Biochemist: How does the starting design sit on its target, a bacterial SRPBCC family protein?

Target: MATLRTHLTIDRPADEVWSVVSDAGNISAWFPMVKTSEAGGGERHCMLDGDVPLDEEIVTNDADLRRFQYRIVGGGVPVESHLGTVDVLEQGGVSLVVYSTEVTPDEVAGTLGPAIEDGLQGLKSYCESRG

Starting design: MKIIYFFFLVNKDEKGTTILGVGDAETLEEVIEKAKEAAREAFKKDPSYNAYAVIYEFVYDEEDNKQLKKEEKKEIKIER

Co-folded model of the target and the binder:
């Protein structure tokens, strides 16, 4: 099992950042490698660049914790097990966002690591460009 | 403006499209070379892969790294 974690500061209030993260079906608006996305019934379905499908289960969407968790359950990313976690933490008037992933097999981490880093940078750019 | 090229190395078969690797470079020639290296590693695991590199051009604002646009440039069949 590989464990991945990246983080950064977003210069916006935590409730503002959380409103973006918690809107599961709109991830294609901020995650650069996601072409399309939709969510409903505790599921999220994406099409990634390269026309790779991605099917996910929403595990946690907790506004009190500001924690969003999901599992990859199908599609073209070859995981055996997966849990992705996005935590939005408030520090004064800014947000610390931590994006982590637990995944097997370990080889998939080489693909997911760059992806979650790029995704989190996309979230920062999206939130900070909203005026 | 800053331009970054991304490759998405995929296997295409009757079960669908599966990601084999991703990477980026500042030039098209460089990203294609990286895609071929990634494919070489993938073929060590399964030489029967039907591998394609899908190349995207991403344009960013130099000051804040905001993504200005994304365009699929080409899809390349990669042979063993």
């Amino acid at each position: 099992m590989a464990t991945l974690r990246t983080h950064l500061t977003i210069d916006r209030p935590a409730d503002e950042v959380w409103s973006v993260v918690s809107d599961a079906g709109n991830i294609s608006a901020w995650f650069p490698m996601v072409k399309t996305s939709e969510a409903g019934g505790g599921e999220r379905h994406c099409m990634l660049d390269g026309d790779v499908p991605l099917d996910e289960e929403i595990v946690t969407n907790d506004a009190d914790l500001r924690r969003f968790q999901y599992r990859i359950v199908g599609g073209g990313v070859p995981v055996e097990s997966h849990l992705g976690t996005v935590d939005v933490l408030e520090q004064g008037g800014v947000s610390l966002v931590v994006y982590s992933t637990e995944v097997t097999p370990d080889e998939v981490a080489g693909t997911l690591g760059p992806a979650i880093e790029d995704g989190l940078q996309g979230l920062k750019s999206y939130c900070e460009s909203r005026g | 403006m800053k331009i970054i090229y991304f490759f998405f190395l995929v296997n295409k078969d009757e079960k669908g499209t599966t990601i084999l690797g991703v990477g980026d470079a500042e030039t098209l020639e460089e990203v294609i070379e990286k895609a071929k290296e990634a494919a070489r590693e993938a073929f060590k695991k399964d030489p029967s892969y039907n591998a394609y590199a899908v190349i995207y051009e991403f344009v960013y604002d130099e000051e804040d790294n905001k993504q200005l646009k994304k365009e699929e440039k080409k899809e390349i069949k990669i042979e063993r």

Structural biologist: Every structure and every verdict on binding here is computed, with nothing measured. The 80-residue minibinder lays its β-sheet against the target. Binder Ile19 makes a backbone-to-backbone hydrogen bond with target Gly76 and rests against Val52, Val77 and Thr111. Binder Phe8, Val54 and Tyr56 meet the target loop containing Asp49 and Gly50, while binder Lys70 forms a salt bridge with Asp49.

Biochemist: The first trial is T18S. Binder Thr18, on strand 2, touches target Gly76 and Pro78. What happens?

Structural biologist: Predicted binding is about the same, so the starting design remains the parent sequence, the best so far and the basis for the next comparison. Serine keeps the Gly76 contact and loses Pro78, suggesting that threonine's methyl group adds little.

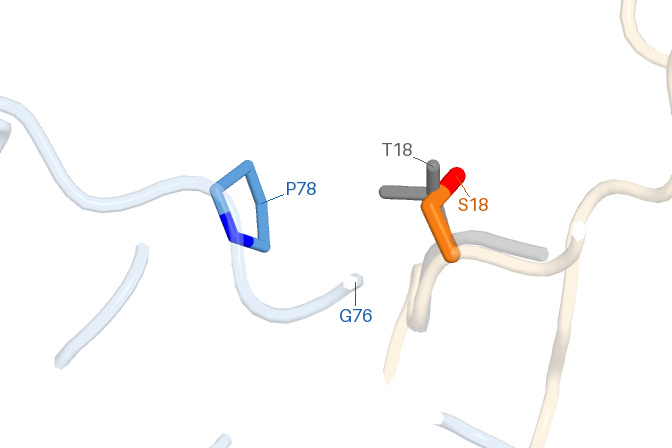
T18S is shown with target Gly76 and Pro78, with the old side chain gray, the new one orange and target residues blue. Only one of the repeated predictions is pictured each time, with dashes for its possible hydrogen bonds; a bond that most other predictions lack is treated as absent in the text.

Biochemist: What about F8V? Binder Phe8, on strand 1, lies against target Met33 and Asp49.

Structural biologist: It is predicted to improve binding greatly, and this variant becomes the parent sequence. Valine keeps both contacts and adds target Gly50. Elsewhere, binder Asp64 gains a backbone hydrogen bond to target Ser125, and binder Lys70 fits less closely against Asp49. The aromatic ring was probably too bulky to let the sheet settle against this loop.

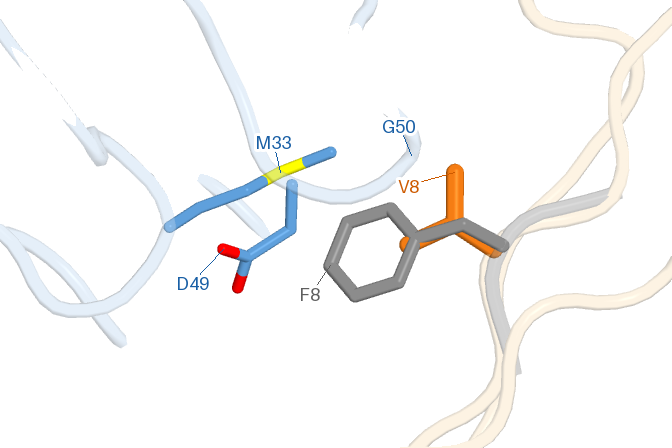
F8V is shown with target Met33, Asp49 and Gly50.

Biochemist: D64S changes that binder loop residue whose backbone now bonds to Ser125. Does it matter?

Structural biologist: The mutation is predicted to be harmless but no help, and is not kept. Ser64 only grazes Ser125, so the hydrogen bond appears dispensable.

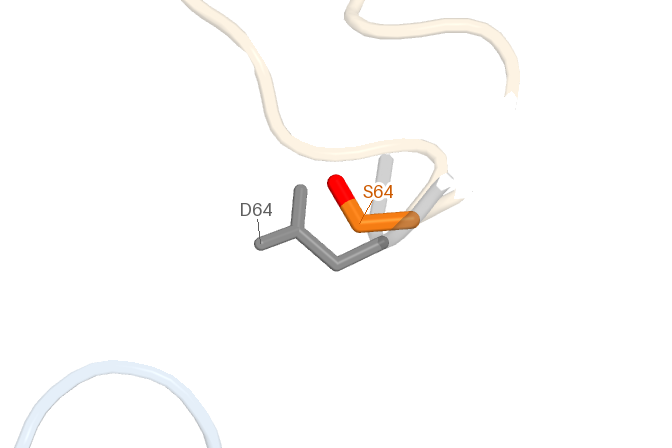
D64S is shown with no target residue near enough to draw.

Biochemist: Next come V10A and V54A together. Binder Val10, on strand 1, brushes target Gly50 and Val52, and binder Val54, on strand 3, sits against Gly50.

Structural biologist: This variant is predicted to bind far more weakly, so both valines stay. Ala10 just reaches Val52, Ala54 just reaches Gly50, and the binder shifts, losing the bond to Ser125. The valines may form a supporting surface for the target loop, and valine also favors a strand more than alanine does. Neither mutation can be blamed individually.

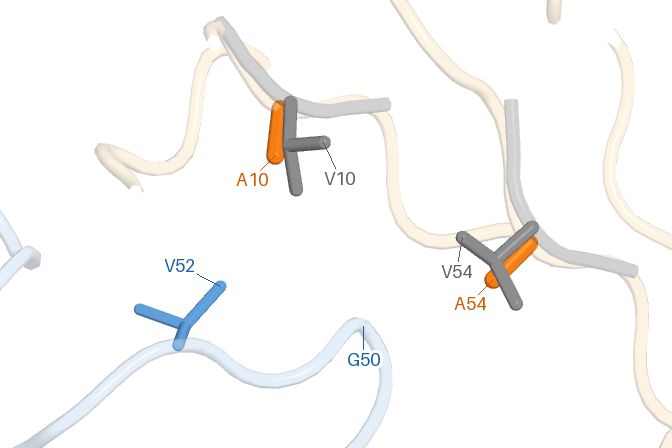
V10A and V54A are shown with target Gly50 and Val52.

Biochemist: And Y56R? Binder Tyr56, on strand 3, lies against target Asp49 and hydrogen-bonds to the Gly50 backbone.

Structural biologist: That is predicted to impair binding severely, and the parent sequence stands. Arginine still touches Asp49, forms a salt bridge with it and bonds to the backbone of target Pro32, but the Gly50 bond is gone. Binder Val8 loses Gly50, Ile19 loses Val52 and Asp64 loses Ser125, while binder Phe6 and Val22 pick up target Asp118 and Ala115, respectively. A new charge pair apparently cannot replace tyrosine's fit against the loop.

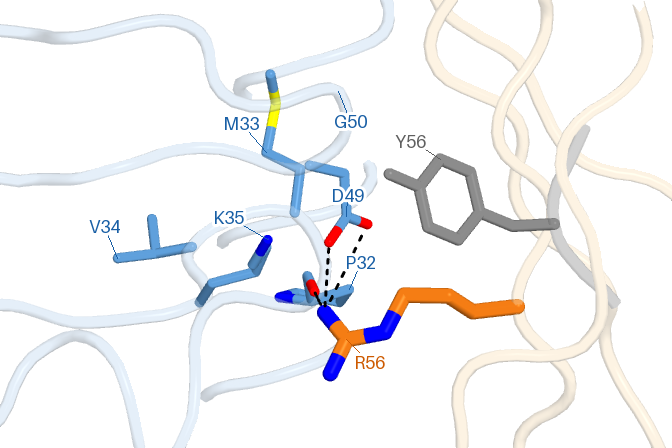
Y56R is shown with target Pro32, Met33, Val34, Lys35, Asp49 and Gly50.

Biochemist: How about F6R with I19L? Binder Phe6, on strand 1, skims target Met33 and Asp118. Ile19, on strand 2, has its Gly76 bond and its contacts with Val52, Val77 and Thr111.

Structural biologist: Together they are predicted to boost binding, and both enter the parent sequence. Arg6 forms a salt bridge with Asp118. Leu19 keeps the Gly76 bond and Val52 but loses the other contacts, and binder Asp64 loses its bond to Ser125. Trading a loosely engaged ring for a complementary charge is a plausible reason, though the trial does not separate the two mutations.

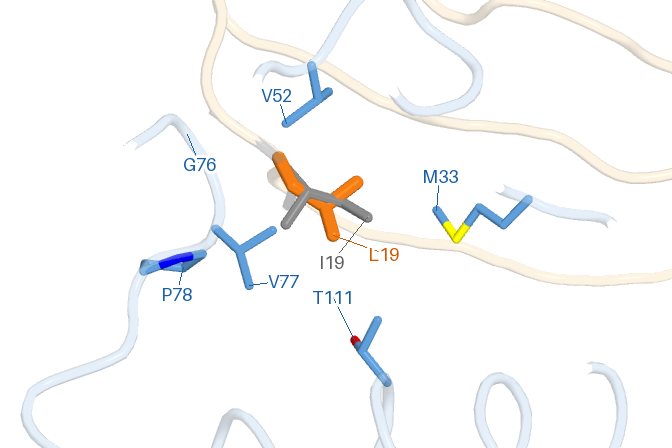
I19L is shown with target Met33, Val52, Gly76, Val77, Pro78 and Thr111.

Biochemist: Binder Asp64 now has only a glancing contact with target Gln121. What does D64T do?

Structural biologist: It leaves predicted binding essentially unchanged and is set aside. Threonine lightly touches target Gln121 and Ser125, consistent with a peripheral position.

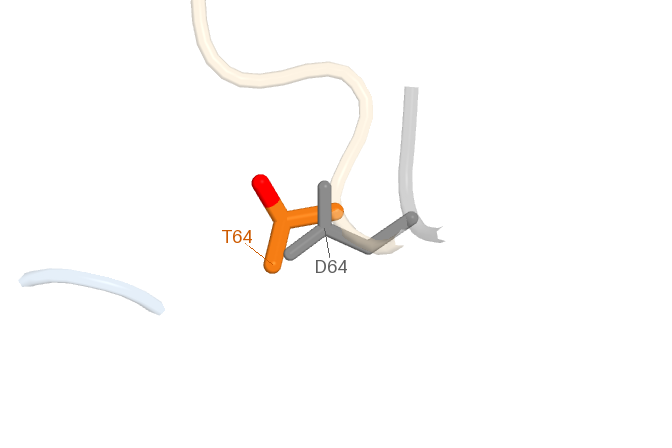
D64T is shown with no target residue close enough to include.

Biochemist: Then D24K, on strand 2, where binder Asp24 has no consistent contact with the target?

Structural biologist: The variant is predicted to bind more tightly and becomes the parent sequence. Lys24 joins Arg6 in pairing with target Asp118. Binder Arg6, Thr18 and Leu19 also gain contacts with target Pro32, Pro78 and Thr111, respectively. Reversing the charge probably turns repulsion near Asp118 into attraction.

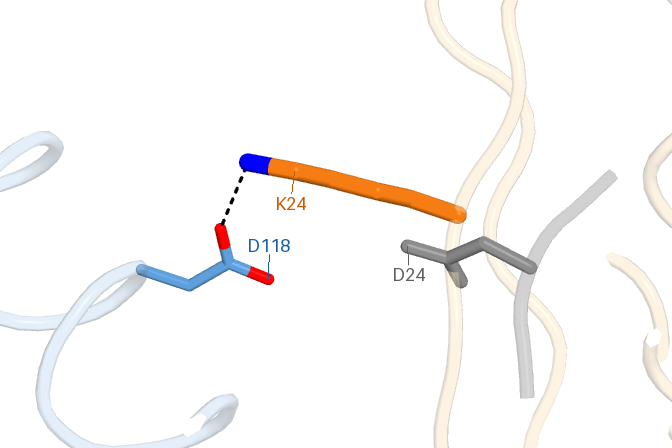
D24K is shown with target Asp118.

Biochemist: T17K puts a lysine on the same strand, where binder Thr17 touches target Asp51 and Val52. How does it fare?

Structural biologist: Predicted binding hardly moves, so threonine stays. Lys17 forms a salt bridge with Asp51, and binder Val10 gains Val52, but Leu19 loses Val52 and Val8 loses Gly50. The gains and losses may cancel, or the bridge may be too exposed to water to contribute much.

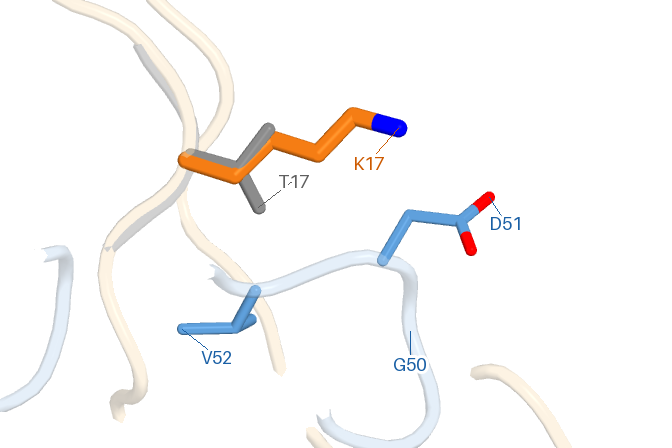
T17K is shown with target Gly50, Asp51 and Val52.

Biochemist: What of Y56P? Binder Tyr56 still rests on Asp49 and bonds to Gly50.

Structural biologist: It is predicted to diminish binding sharply and is dropped. Proline touches Asp49 but cannot donate the hydrogen bond. Binder Val8 loses Gly50, and a salt bridge between Lys45, on the binder's helix, and target Glu107 disappears. Both arginine and proline forfeit the Gly50 bond, which suggests that it matters, and proline may also distort the strand.

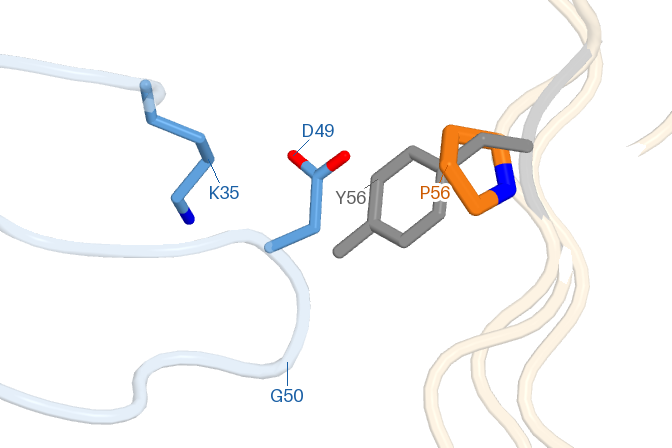
Y56P is shown with target Lys35, Asp49 and Gly50.

Biochemist: In a binder loop, Asn65 just reaches target Ser125. What comes of N65Y?

Structural biologist: It is predicted to be neutral, and the parent sequence is unchanged. Tyr65 makes a backbone hydrogen bond to Ser125, but as with position 64, bonding there seems to count for little.

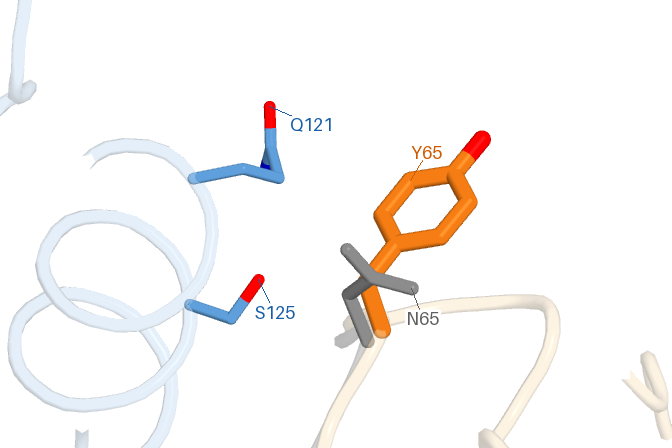
N65Y is shown with target Gln121 and Ser125.

Biochemist: Now take V10Y with L19S. Binder Val10 brushes Gly50 and Val52, while Leu19 bonds to Gly76 and nestles among Val52, Val77 and Thr111.

Structural biologist: The pair is predicted to be very harmful, and neither is kept. The binder can no longer be placed reliably on the target, so there are no new contacts to interpret. Serine may strip away hydrophobic contact and tyrosine may crowd the target loop, but either or both could be responsible.

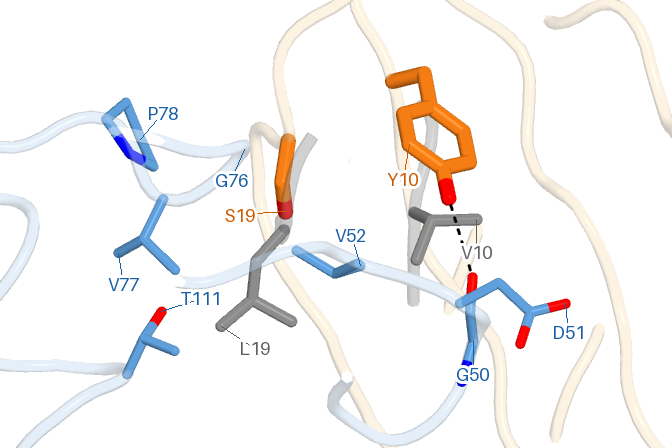
V10Y and L19S are shown with target Gly50, Asp51, Val52, Gly76, Val77, Pro78 and Thr111.

Biochemist: And V8A, with binder Val8 lying against target Asp49 and Gly50?

Structural biologist: The variant is predicted to bind about as well, and valine is retained. Ala8 keeps only Asp49. Binder Val10, Tyr56 and Asp64 gain target Gly50, Lys35 and Ser129, respectively, while binder Thr17 loses Val52. Since alanine and valine both serve, the earlier gain probably came from removing phenylalanine's bulk.

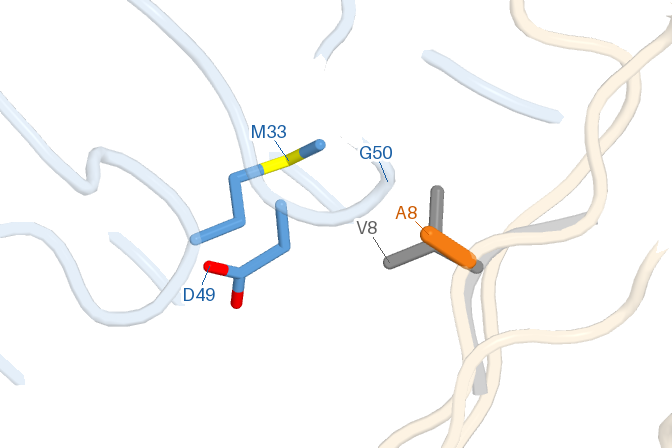
V8A is shown with target Met33, Asp49 and Gly50.

Biochemist: T17Y places a ring where binder Thr17 meets Asp51 and Val52. What follows?

Structural biologist: No real change in binding is predicted, so it is not adopted. Tyr17 touches Asp51 alone. Binder Val10 takes up Gly50 and Val52 as Val8 and Leu19 release them, and Thr18 trades target Pro78 for Gly76. The neighbors seem able to accommodate the ring.

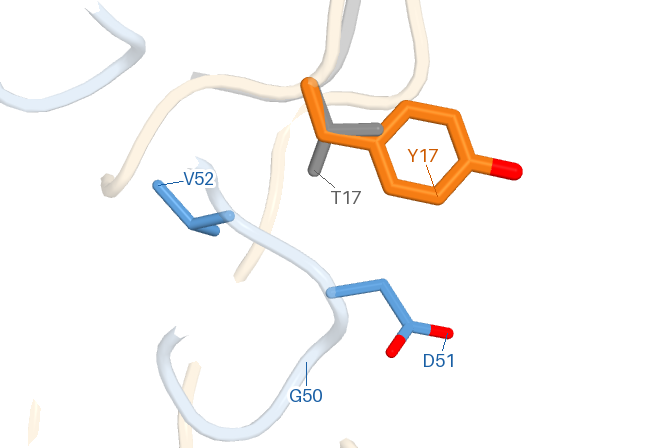
T17Y is shown with target Gly50, Asp51 and Val52.

Biochemist: What if T17N replaces that threonine beside Asp51 and Val52?

Structural biologist: Predicted binding stays level, and so the parent sequence holds. Asparagine keeps Val52 and hydrogen-bonds to the backbone of Gly50, which binder Val10 now also contacts. The new bond may merely replace one with water.

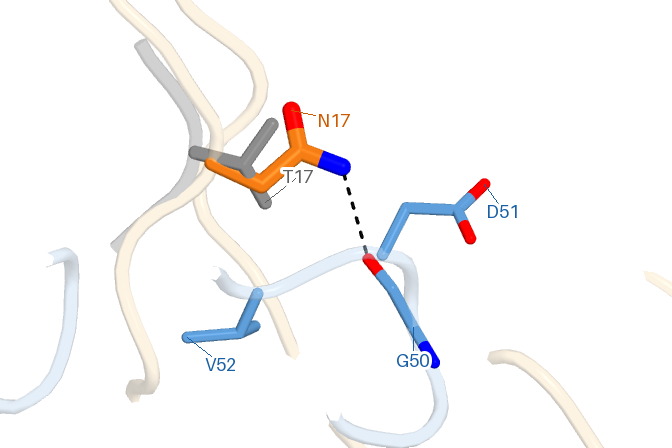
T17N is shown with target Gly50, Asp51 and Val52.

Biochemist: And T17V, starting from the same Asp51 and Val52 contacts?

Structural biologist: That is predicted to be harmless, with no gain to carry forward. Valine touches only Val52. With charged, aromatic, polar and aliphatic replacements faring alike, position 17 looks permissive.

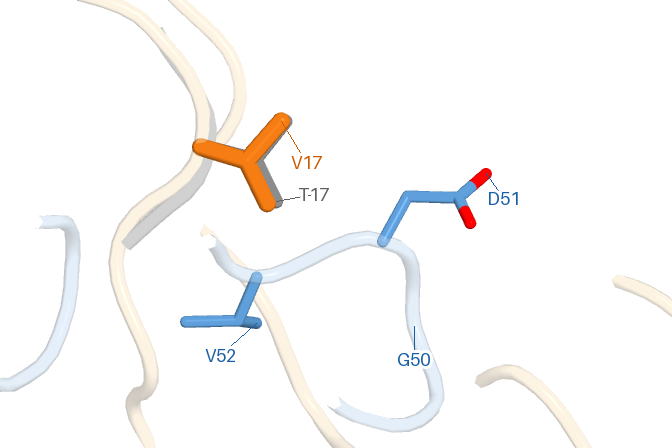
T17V is shown with target Gly50, Asp51 and Val52.

Biochemist: Which design comes out best overall?

Structural biologist: The one carrying F6R, F8V, I19L and D24K. It is predicted to bind far more tightly than the starting design, and its interface is modelled with confidence.

Final design: MKIIYRFVLVNKDEKGTTLLGVGKAETLEEVIEKAKEAAREAFKKDPSYNAYAVIYEFVYDEEDNKQLKKEEKKEIKIER

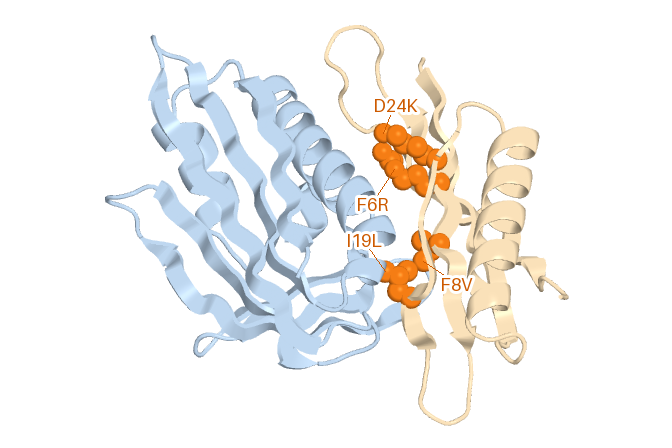
The final complex is shown with the target pale blue, the binder pale orange and the side chains that differ from the start as orange spheres.

Biochemist: So what does this target want from a binder?

Structural biologist: The predictions favor a sheet that fits closely against the target's Asp49 and Gly50 loop. On the binder, that means a small side chain such as valine or alanine at position 8, tyrosine at 56 to bond with Gly50, and valines at 10 and 54, though those were only changed in paired mutations. They also favor a hydrophobic residue such as leucine at 19, set among target Val52, Val77 and Thr111 with its backbone bonded to Gly76.

Around that center, they favor positive charges facing the target's acids: Lys24 and probably Arg6 toward Asp118, with Lys70 toward Asp49 and Lys45 toward Glu107 present in the model but never varied. Binder positions 17, 18, 64 and 65 tolerate the mutations tried without benefit. The predictions argue against phenylalanine at 8, aspartate at 24, arginine or proline at 56, alanines at both 10 and 54, and tyrosine at 10 combined with serine at 19. An extra salt bridge or hydrogen bond does not by itself improve predicted binding, particularly when it costs the fit against the target loop.